The surface this binder covers is mostly helical and rich in hydrophobic side chains, bordered by loops that carry both acidic and basic residues. It belongs to the phosphoenolpyruvate synthase regulatory protein of Gammaproteobacteria, and the binder is a nanobody of 113 residues.

Target sequence: MVSSCVDSGLSIILAESGGLMLDVFAPFIEPLERELAVNRHSRVGQAHGMVDFETYHRRINAMNFALTHDDGIAINYDDADVILVAVSRAGKTPTCIYLALHYGVRAANYPLTDEDLEQDRLPPRLRPYRKKLFGLTIDPDRLQQIRQERRPNSRYANLETCRREVAAAETMFRMERIPTLSTTHTSIEEISSKVLGTLGLQREMY

Starting nanobody: QVQLQESGGGLVQPGGSLRLSCAASGTTDPILLMGWYRQAPGKERELVASIMSGWPTIYAESVEGRFTISRDNVKNTLYLQMNSLKPEDTAMYYCRDILRDSWGQGTQVTVSS

This is the structural model for those sequences.
């Protein structure tokens, strides 16, 4: 279980300026989109107004959830609103963080392993949560570019490896009827909106 | 490419303190979201603390009030001040650039009497 720590003076300012707190994260949207290798379509300015304490705490709790259920570390997804499933570097972590910060959605992140990709079936850990799954895919050439930047000249960044992983993941999503979206040319806002709409998730925007 | 190097681990008695450091190199850009993780033998790796500018720091419940995460953006270095250490804090500690999914090699912390 993870909790946040906020200075009492800062906490007062944040509570009185809930919309301002969301504006503090506006400078991070472009860096998050850069990590996703997507472009921002359009951005409506954050509404300034009174934000109730429950909405603020929901976002804090969702952020804590996203960080503790990132990268396949968690073994229990009962409290997840959604589980993003994809090969490594297809955009899961930035999307989970965006969902948490802007919508208070508890998003988990499951990176498909080599062992997972050898099967056309869902990994056993995910099977109980089929209705919470959303697949992300990406153009293999784009994936190779992202991975090369992170780990140059590795097998992980080899183009044939990227093509094999993406093809295997897409086959699994198709066979298991998992809703899927390509991140190659889709903004983080659009990806998040599609996830929410497809899974029927309740949201609050500011 | 970002490279992360932890230091500051060691053997300490219960109730003692340690300060872990994580030096980041290979980039001049700010690292937006960083965290400390730990893994005890036979257990899953877990988030200990995370830091992002303009957002409340996040701590695992088991370390709240005892550990403090901080960073020096000029030196591009992440810190974890660990006070009132308990045997349960024994683990390999890793720093991570969360958005880039880059990990350090880890530093061992052992708390025993």
């Amino acid at each position: 279980m993870v909790s946040s720590c906020v200075d009492s003076g800062l906490s007062i300012i944040l509570a009185e300026s809930g919309g301002l707190m969301l504006d503090v994260f506006a400078p991070f949207i472009e860096p998050l989109e850069r990590e996703l290798a997507v472009n921002r379509h359009s951005r409506v300015g954050q509404a300034h107004g009174m934000v109730d304490f429950e909405t603020y705490h929901r976002r804090i709790n969702a952020m804590n959830f996203a960080l503790t259920h990132d990268d396949g570390i968690a073994i229990n997804y009962d409290d997840a609103d959604v589980i993003l499933v994809a090969v490594s570097r297809a955009g899961k972590t930035p999307t989970c963080i965006y969902l948490a910060l802007h919508y208070g959605v508890r998003a988990a992140n499951y990176p498909l392993t080599d062992e997972d990709l050898e099967q056309d079936r869902l990994p056993p850990r995910l099977r109980p949560y089929r209705k919470k799954l959303f697949g992300l895919t990406i153009d293999p050439d784009r994936l190779q570019q992202i991975r090369q930047e992170r780990r140059p000249n590795s097998r992980y960044a080899n183009l044939e490896t990227c093509r094999r992983e993406v093809a295997a993941a897409e086959t699994m999503f198709r066979m298991e009827r998992i809703p899927t979206l390509s991140t190659t040319h889709t903004s983080i806002e659009e990806i998040s909106s599609k996830v929410l709409g497809t899974l029927g998730l309740q949201r609050e925007m500011y | 490419q970002v490279q992360l190097q932890e230091s500051g681990g060691g053997l300490v008695q219960p109730g003692g303190s340690l300060r872990l450091s994580c030096a980041a190199s290979g980039t001049t850009d700010p690292i937006l979201l960083m965290g400390w993780y730990r893994q005890a033998p036979g257990k899953e790796r877990e988030l200990v603390a995370s830091i992002m500018s303009g957002w409340p720091t996040i701590y695992a419940e088991s370390v709240e009030g005892r550990f403090t995460i901080s960073r020096d953006n000029v030196k591009n270095t992440l810190y974890l001040q660990m006070n009132s250490l308990k045997p349960e804090d024994t683990a390999m500690y890793y720093c991570r650039d969360i958005l880039r999914d880059s990990w350090g090699q880890g530093t061992q912390v052992t708390v025993s009497s």

Every complex here is a computer model, and every outcome is a prediction drawn from such models rather than a measurement. Residues are numbered sequentially along each chain, not by an antibody scheme. Swaps are always in the binder, and each variant is built on and compared with the incumbent, the best design so far.

We begin with W55F, I58L and R100L. In CDR2, W55 rests on target I60, M63 and L101, and I58 on target N64. In CDR3, R100 lies against target R150 and hydrogen-bonds through its backbone to target R89. When you put these swaps into the binder, predicted affinity holds, and the starting design stays. In a shifted pose, F55 keeps the tryptophan's partners, L58 adds target M63, and L100 adds a backbone hydrogen bond to R150. The smaller ring seems adequate, although gains and losses could be cancelling.

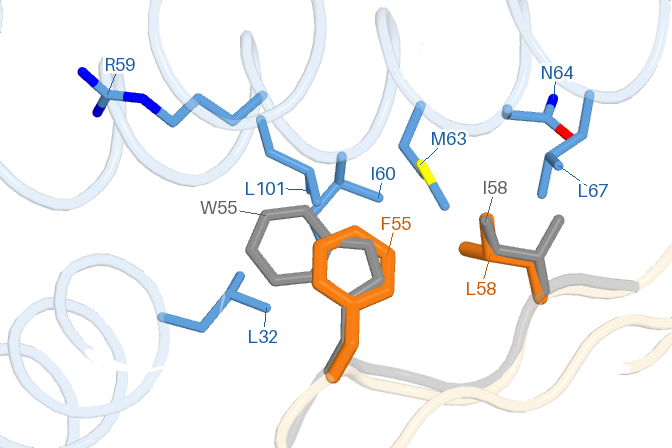
W55F and I58L near target I60, M63, N64 and L101, with the old binder laid onto the new pose, old side chains gray, new ones orange and target residues blue. Here and below, any dashes link polar atoms that lie close in one sampled model; the text counts only contacts that most of the models share.

The next swap is I98G, at a CDR3 residue that leans on target L67. If it were made, predicted binding would be severely compromised. The model cannot place this variant reliably, so we discard it. Glycine removes a hydrophobic contact and frees the backbone, and either effect could unsettle the loop.

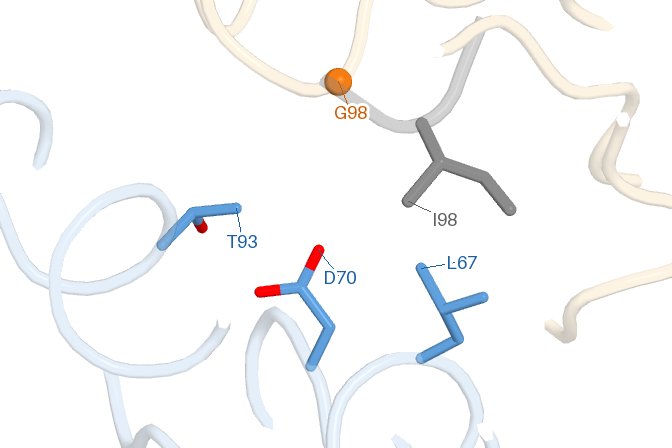
I98G with target L67, D70 and T93.

Consider L32F, W55F and R100D. Binder L32, in CDR1, has no steady partner, W55 covers target I60, M63 and L101, and R100 meets target R89 and R150. Relative to the incumbent, predicted affinity is raised, and all three swaps carry forward. The binder repositions: F32 meets target L22 and F25, while F55 and P56 add the target's L32 and L36, respectively. D100 keeps the backbone bond to R89 and forms a salt bridge with R150. Trading a like charge for an opposite one is a plausible reason, but the credit cannot be divided.

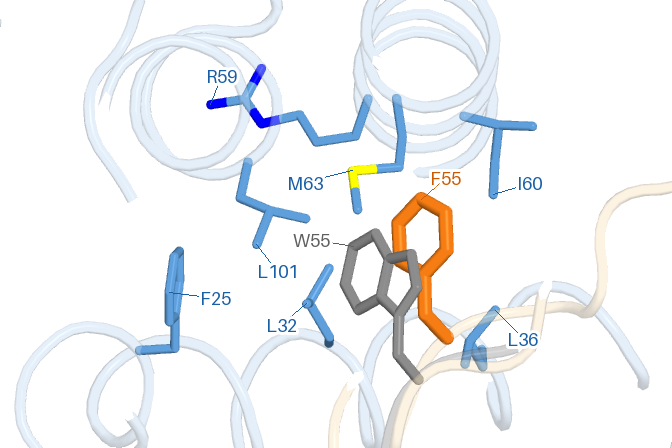
W55F among target F25, L32, I60, M63 and L101.

Now take S53P and I58L. S53 has no regular contact with the target, and I58 by now touches target M63 and N64. As for this pair, the binder ends up binding better in the model, and it becomes the incumbent. The pose moves, but P53 finds no steady partner, L58 keeps the same neighbors, and P56 loses target L36. The contacts do not explain the gain. Proline restricts the backbone and may help shape CDR2.

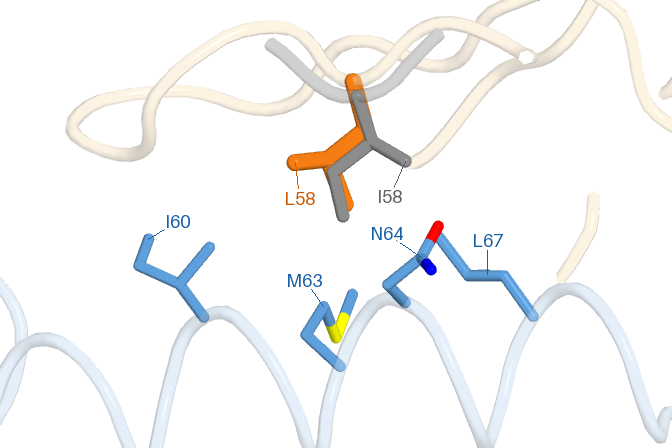
I58L beside target I60, M63, N64 and L67.

The next variant combines L33M, F55M and I98S. Binder L33 sits against target M63 and I97, F55 against target I60, M63 and L101, and I98 against target L67. When you put these swaps in, predicted affinity falls sharply, and the incumbent stands. No dependable complex emerges. A small polar residue at 98 is suspect, given the glycine result, though the flexible methionines may also contribute.

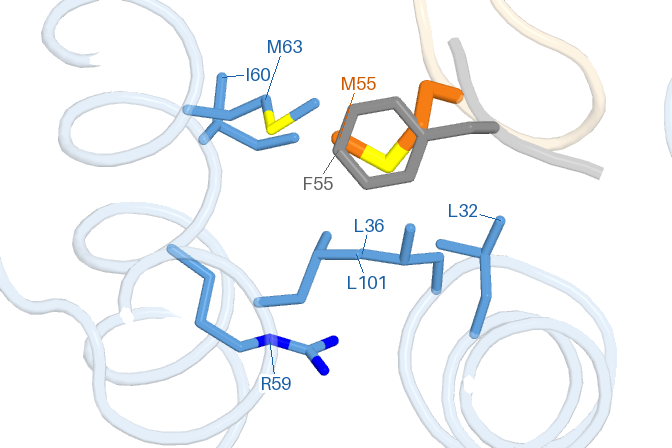
F55M with target I60, M63 and L101 among its surroundings.

L33D and G54E introduce acids. L33 touches target M63 and I97, while G54 has no steady partner. If these swaps were made, modelled binding would be badly compromised, so neither is kept. The binder's placement again becomes uncertain. A carboxylate is costly to bury among hydrophobic side chains, and glutamate may not suit a turn built on glycine, but the two effects are not separated.

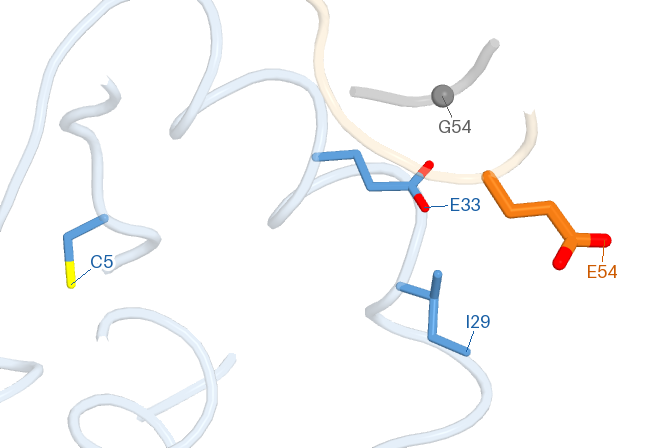
G54E with target C5, I29 and E33.

Consider D101H alone. Binder D101 forms a salt bridge with target R89 but also sits close to the like charge of target D71. Relative to the incumbent, predicted affinity is greatly raised, and H101 carries forward. The histidine lies against target D71 and T93 and hydrogen-bonds to T93. As the binder resettles, framework Y37 contacts target I73 and bonds to the backbone of target L67, and L58 trades target N64 for I60. Relief of repulsion, together with the new polar fit, probably outweighs the lost salt bridge. Notice that a charged residue must be judged against all its neighbors.

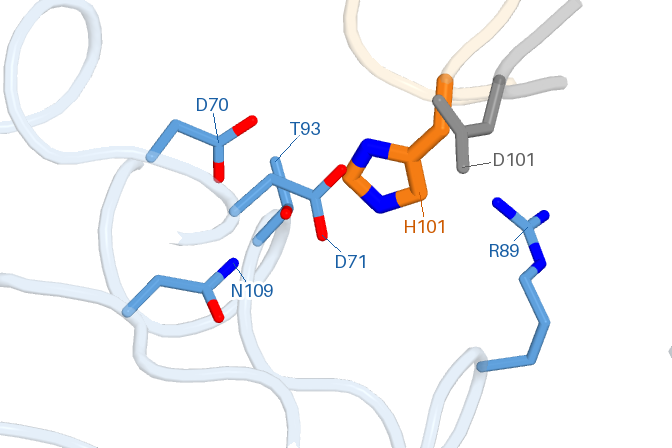
D101H among target D70, D71, R89 and T93.

Next come L99I and D100L. The backbone of L99 bonds to target R89, and D100 pairs with target R150. As for these swaps, the binder ends up with weaker predicted binding, and both are dropped. I99 keeps the backbone bond and reaches target M21. L100 bonds to R89 through its backbone but can only lie against R150, and P56 loses target Y56. The missing salt bridge is the likeliest cost, though branching at 99 could matter too.

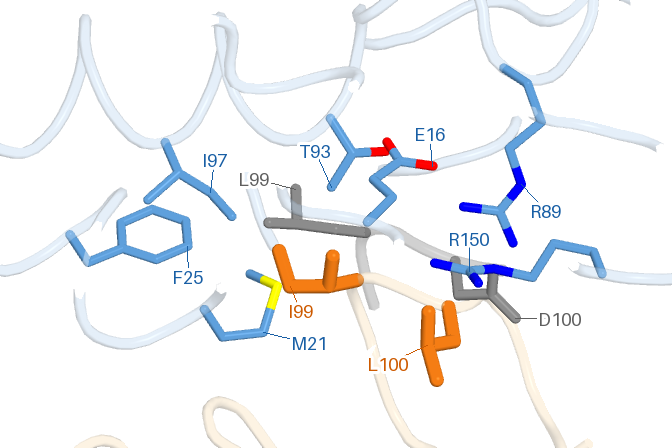
L99I and D100L with target M21, R89, T93 and R150.

Now take P30S, L58I and Y59F. P30 has no steady target contact, L58 rests on target I60 and M63, and the backbone of binder Y59 bonds to target N64. When you put these into the binder, computed affinity holds, and the incumbent is unchanged. In an altered pose, S30 stays free, I58 touches M63 and N64, and F59 only grazes N64. The hydrogen bond appears dispensable here.

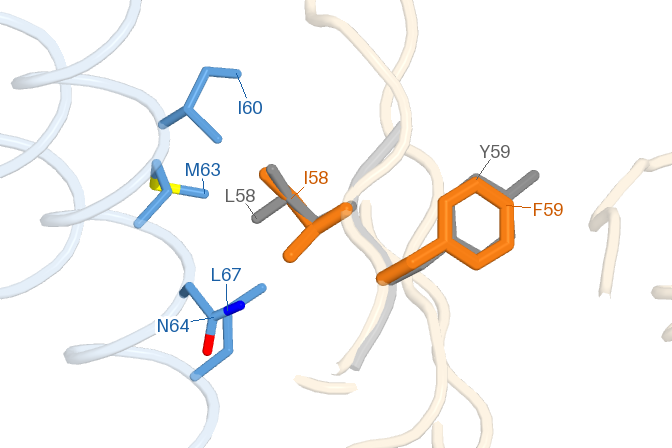
L58I and Y59F beside target I60, M63, N64 and L67.

The next swaps are F32K, G54I and F55L. In the incumbent, F32 no longer has a steady partner, G54 just brushes target F25, and F55 spans target I60, M63 and L101. If these were made, predicted binding would be compromised, so we set them aside. The binder moves, and new contacts appear: K32 meets target I12 and forms a salt bridge with target E16, I54 meets target I29, and L99 reaches target I13 and T93. However, L55 retains only target L101, M52 and P56 lose contacts, and H101 loses its hydrogen bond. Gains at the edge apparently fail to repay losses at the center.

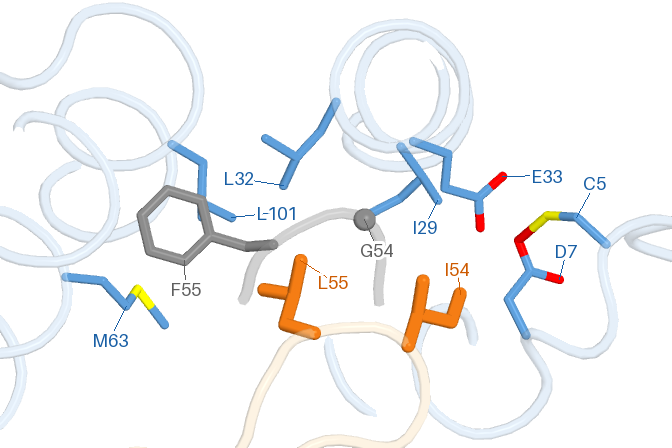
F55L and G54I with target I29, L32, M63 and L101.

Consider I31S with L58I and Y59F. I31 has no regular partner, L58 touches target I60 and M63, and Y59 bonds to target N64. Relative to the incumbent, predicted affinity is neither raised nor lowered, and nothing is adopted. S31 makes no steady contact, I58 again meets M63 and N64, and F59 hardly reaches N64. Position 31 seems to tolerate a polar residue because it contributes little to the interface.

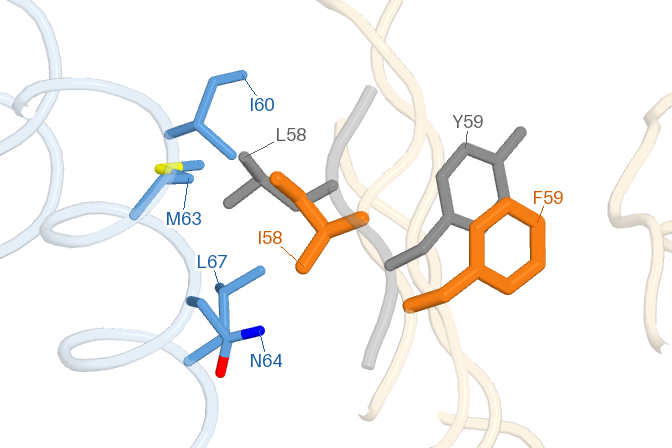
L58I and Y59F near target I60, M63, N64 and L67.

Now L58I comes alone, replacing the leucine that lies on target I60 and M63. As for this swap, the binder ends up binding about as well as before in the model, and leucine stays. I58 keeps M63 and exchanges I60 for N64, so either isomer seems to serve. This hints that proline drove the earlier gain from S53P and I58L, although the background has since changed.

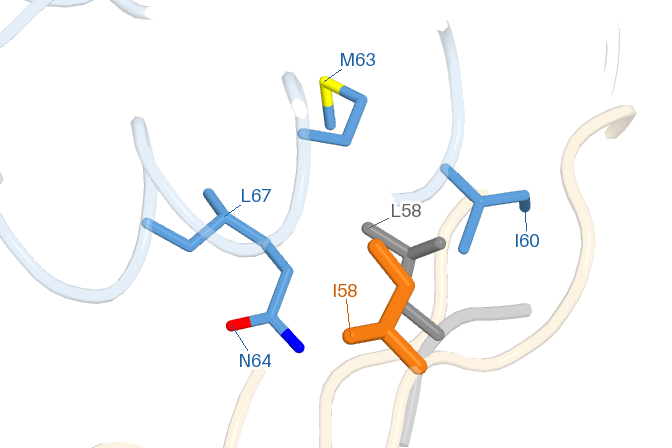
L58I with target I60, M63, N64 and L67.

Next are P53F and L58K. P53 only skims target I29, and L58 covers target I60 and M63. When you put this pair into the binder, predicted affinity falls steeply, and the variant is rejected. The model settles on no trustworthy arrangement. Lysine would bring a charge to a hydrophobic patch, while phenylalanine adds bulk and removes proline's restraint. Either could be responsible.

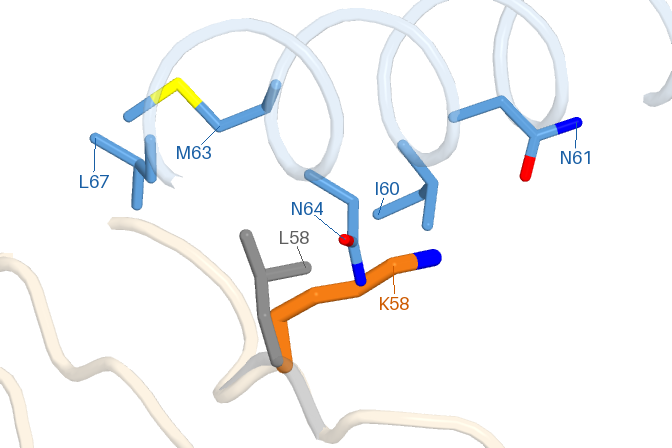
L58K near target I60, M63 and N64, with the variant laid onto the earlier design's pose.

Now take D29F with L58I. Binder D29 makes glancing contact with target V2, and L58 sits on target I60 and M63. If these swaps were made, predicted binding would be essentially untouched, so the incumbent remains. The binder shifts, bringing F29 to target E16 and F32 to target L10 and I13, while I58 meets M63 and N64. Extra contact from CDR1 seems to buy little here.

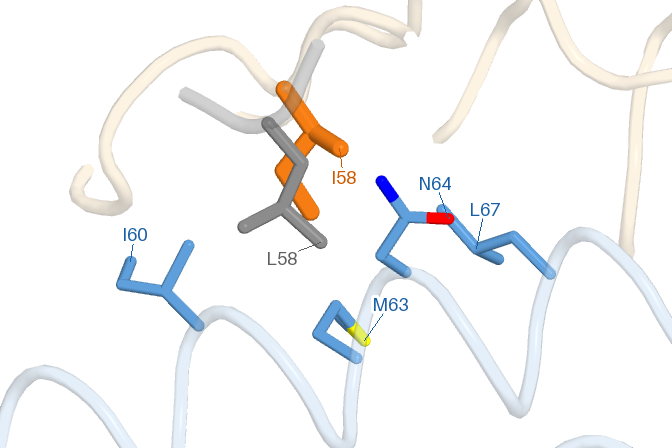
L58I shown with target I60, M63, N64 and L67.

Consider F55L, Y59V and S102T. F55 covers target I60, M63 and L101, Y59 bonds to target N64, and S102 has no steady partner. Relative to the incumbent, predicted affinity is lowered, and the swaps are not kept. In the changed pose, L55 leaves its patch for the target's I29 and L32, P56 loses target I60, and neither V59 nor T102 makes steady contact. Both variants with leucine at 55 fare worse, which suggests that an aromatic ring fills this site better, though neither isolates the swap.

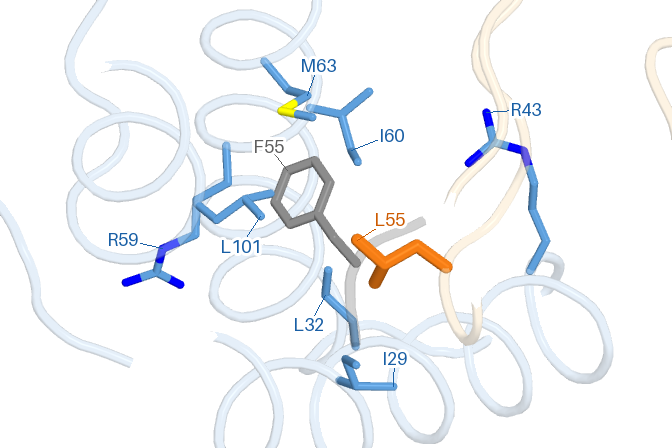
F55L among target I29, L32, I60, M63 and L101.

The best design overall is therefore the incumbent established by D101H, which also carries L32F, S53P, W55F, I58L and R100D. Its modelled interface is confident, and it is predicted to bind far better than the start.

Final sequence: QVQLQESGGGLVQPGGSLRLSCAASGTTDPIFLMGWYRQAPGKERELVASIMPGFPTLYAESVEGRFTISRDNVKNTLYLQMNSLKPEDTAMYYCRDILDHSWGQGTQVTVSS

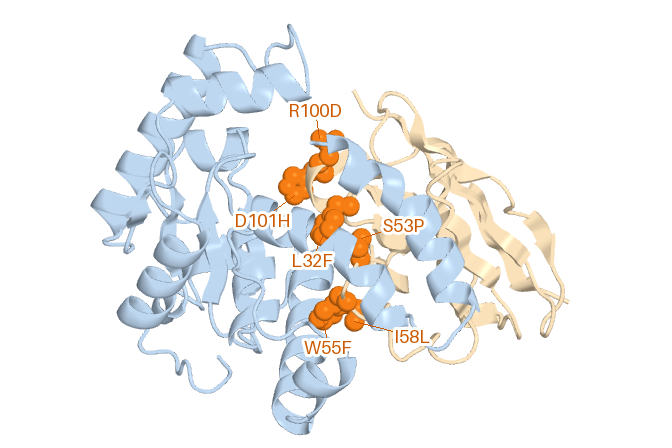
The whole final complex, with the target pale blue, the binder pale orange and the side chains that differ from the start as orange spheres.

What does this target want? The predictions favor hydrophobic cover for its I60, M63 and L101, supplied by an aromatic residue at binder position 55, leucine or isoleucine at 58, and the neighboring M52 and P56, with proline at 53 perhaps shaping the loop. They favor isoleucine at 98 against target L67, supported by framework L47 and by Y37 and W103 on target I73. At the charged loops, they favor binder R96 opposite target D70, an acid at 100 opposite target R150, a backbone bond from 99 to target R89, and histidine at 101 beside target D71 and T93.

The clearest things to avoid are glycine at 98 and aspartate at 101. With less certainty, because the swaps come in groups, the predictions also disfavor charges at 33, 54 or 58, a nonaromatic residue at 55, and loss of the acid at 100. Binder positions 29 to 31 appear tolerant, but the changes tried there bring no predicted gain.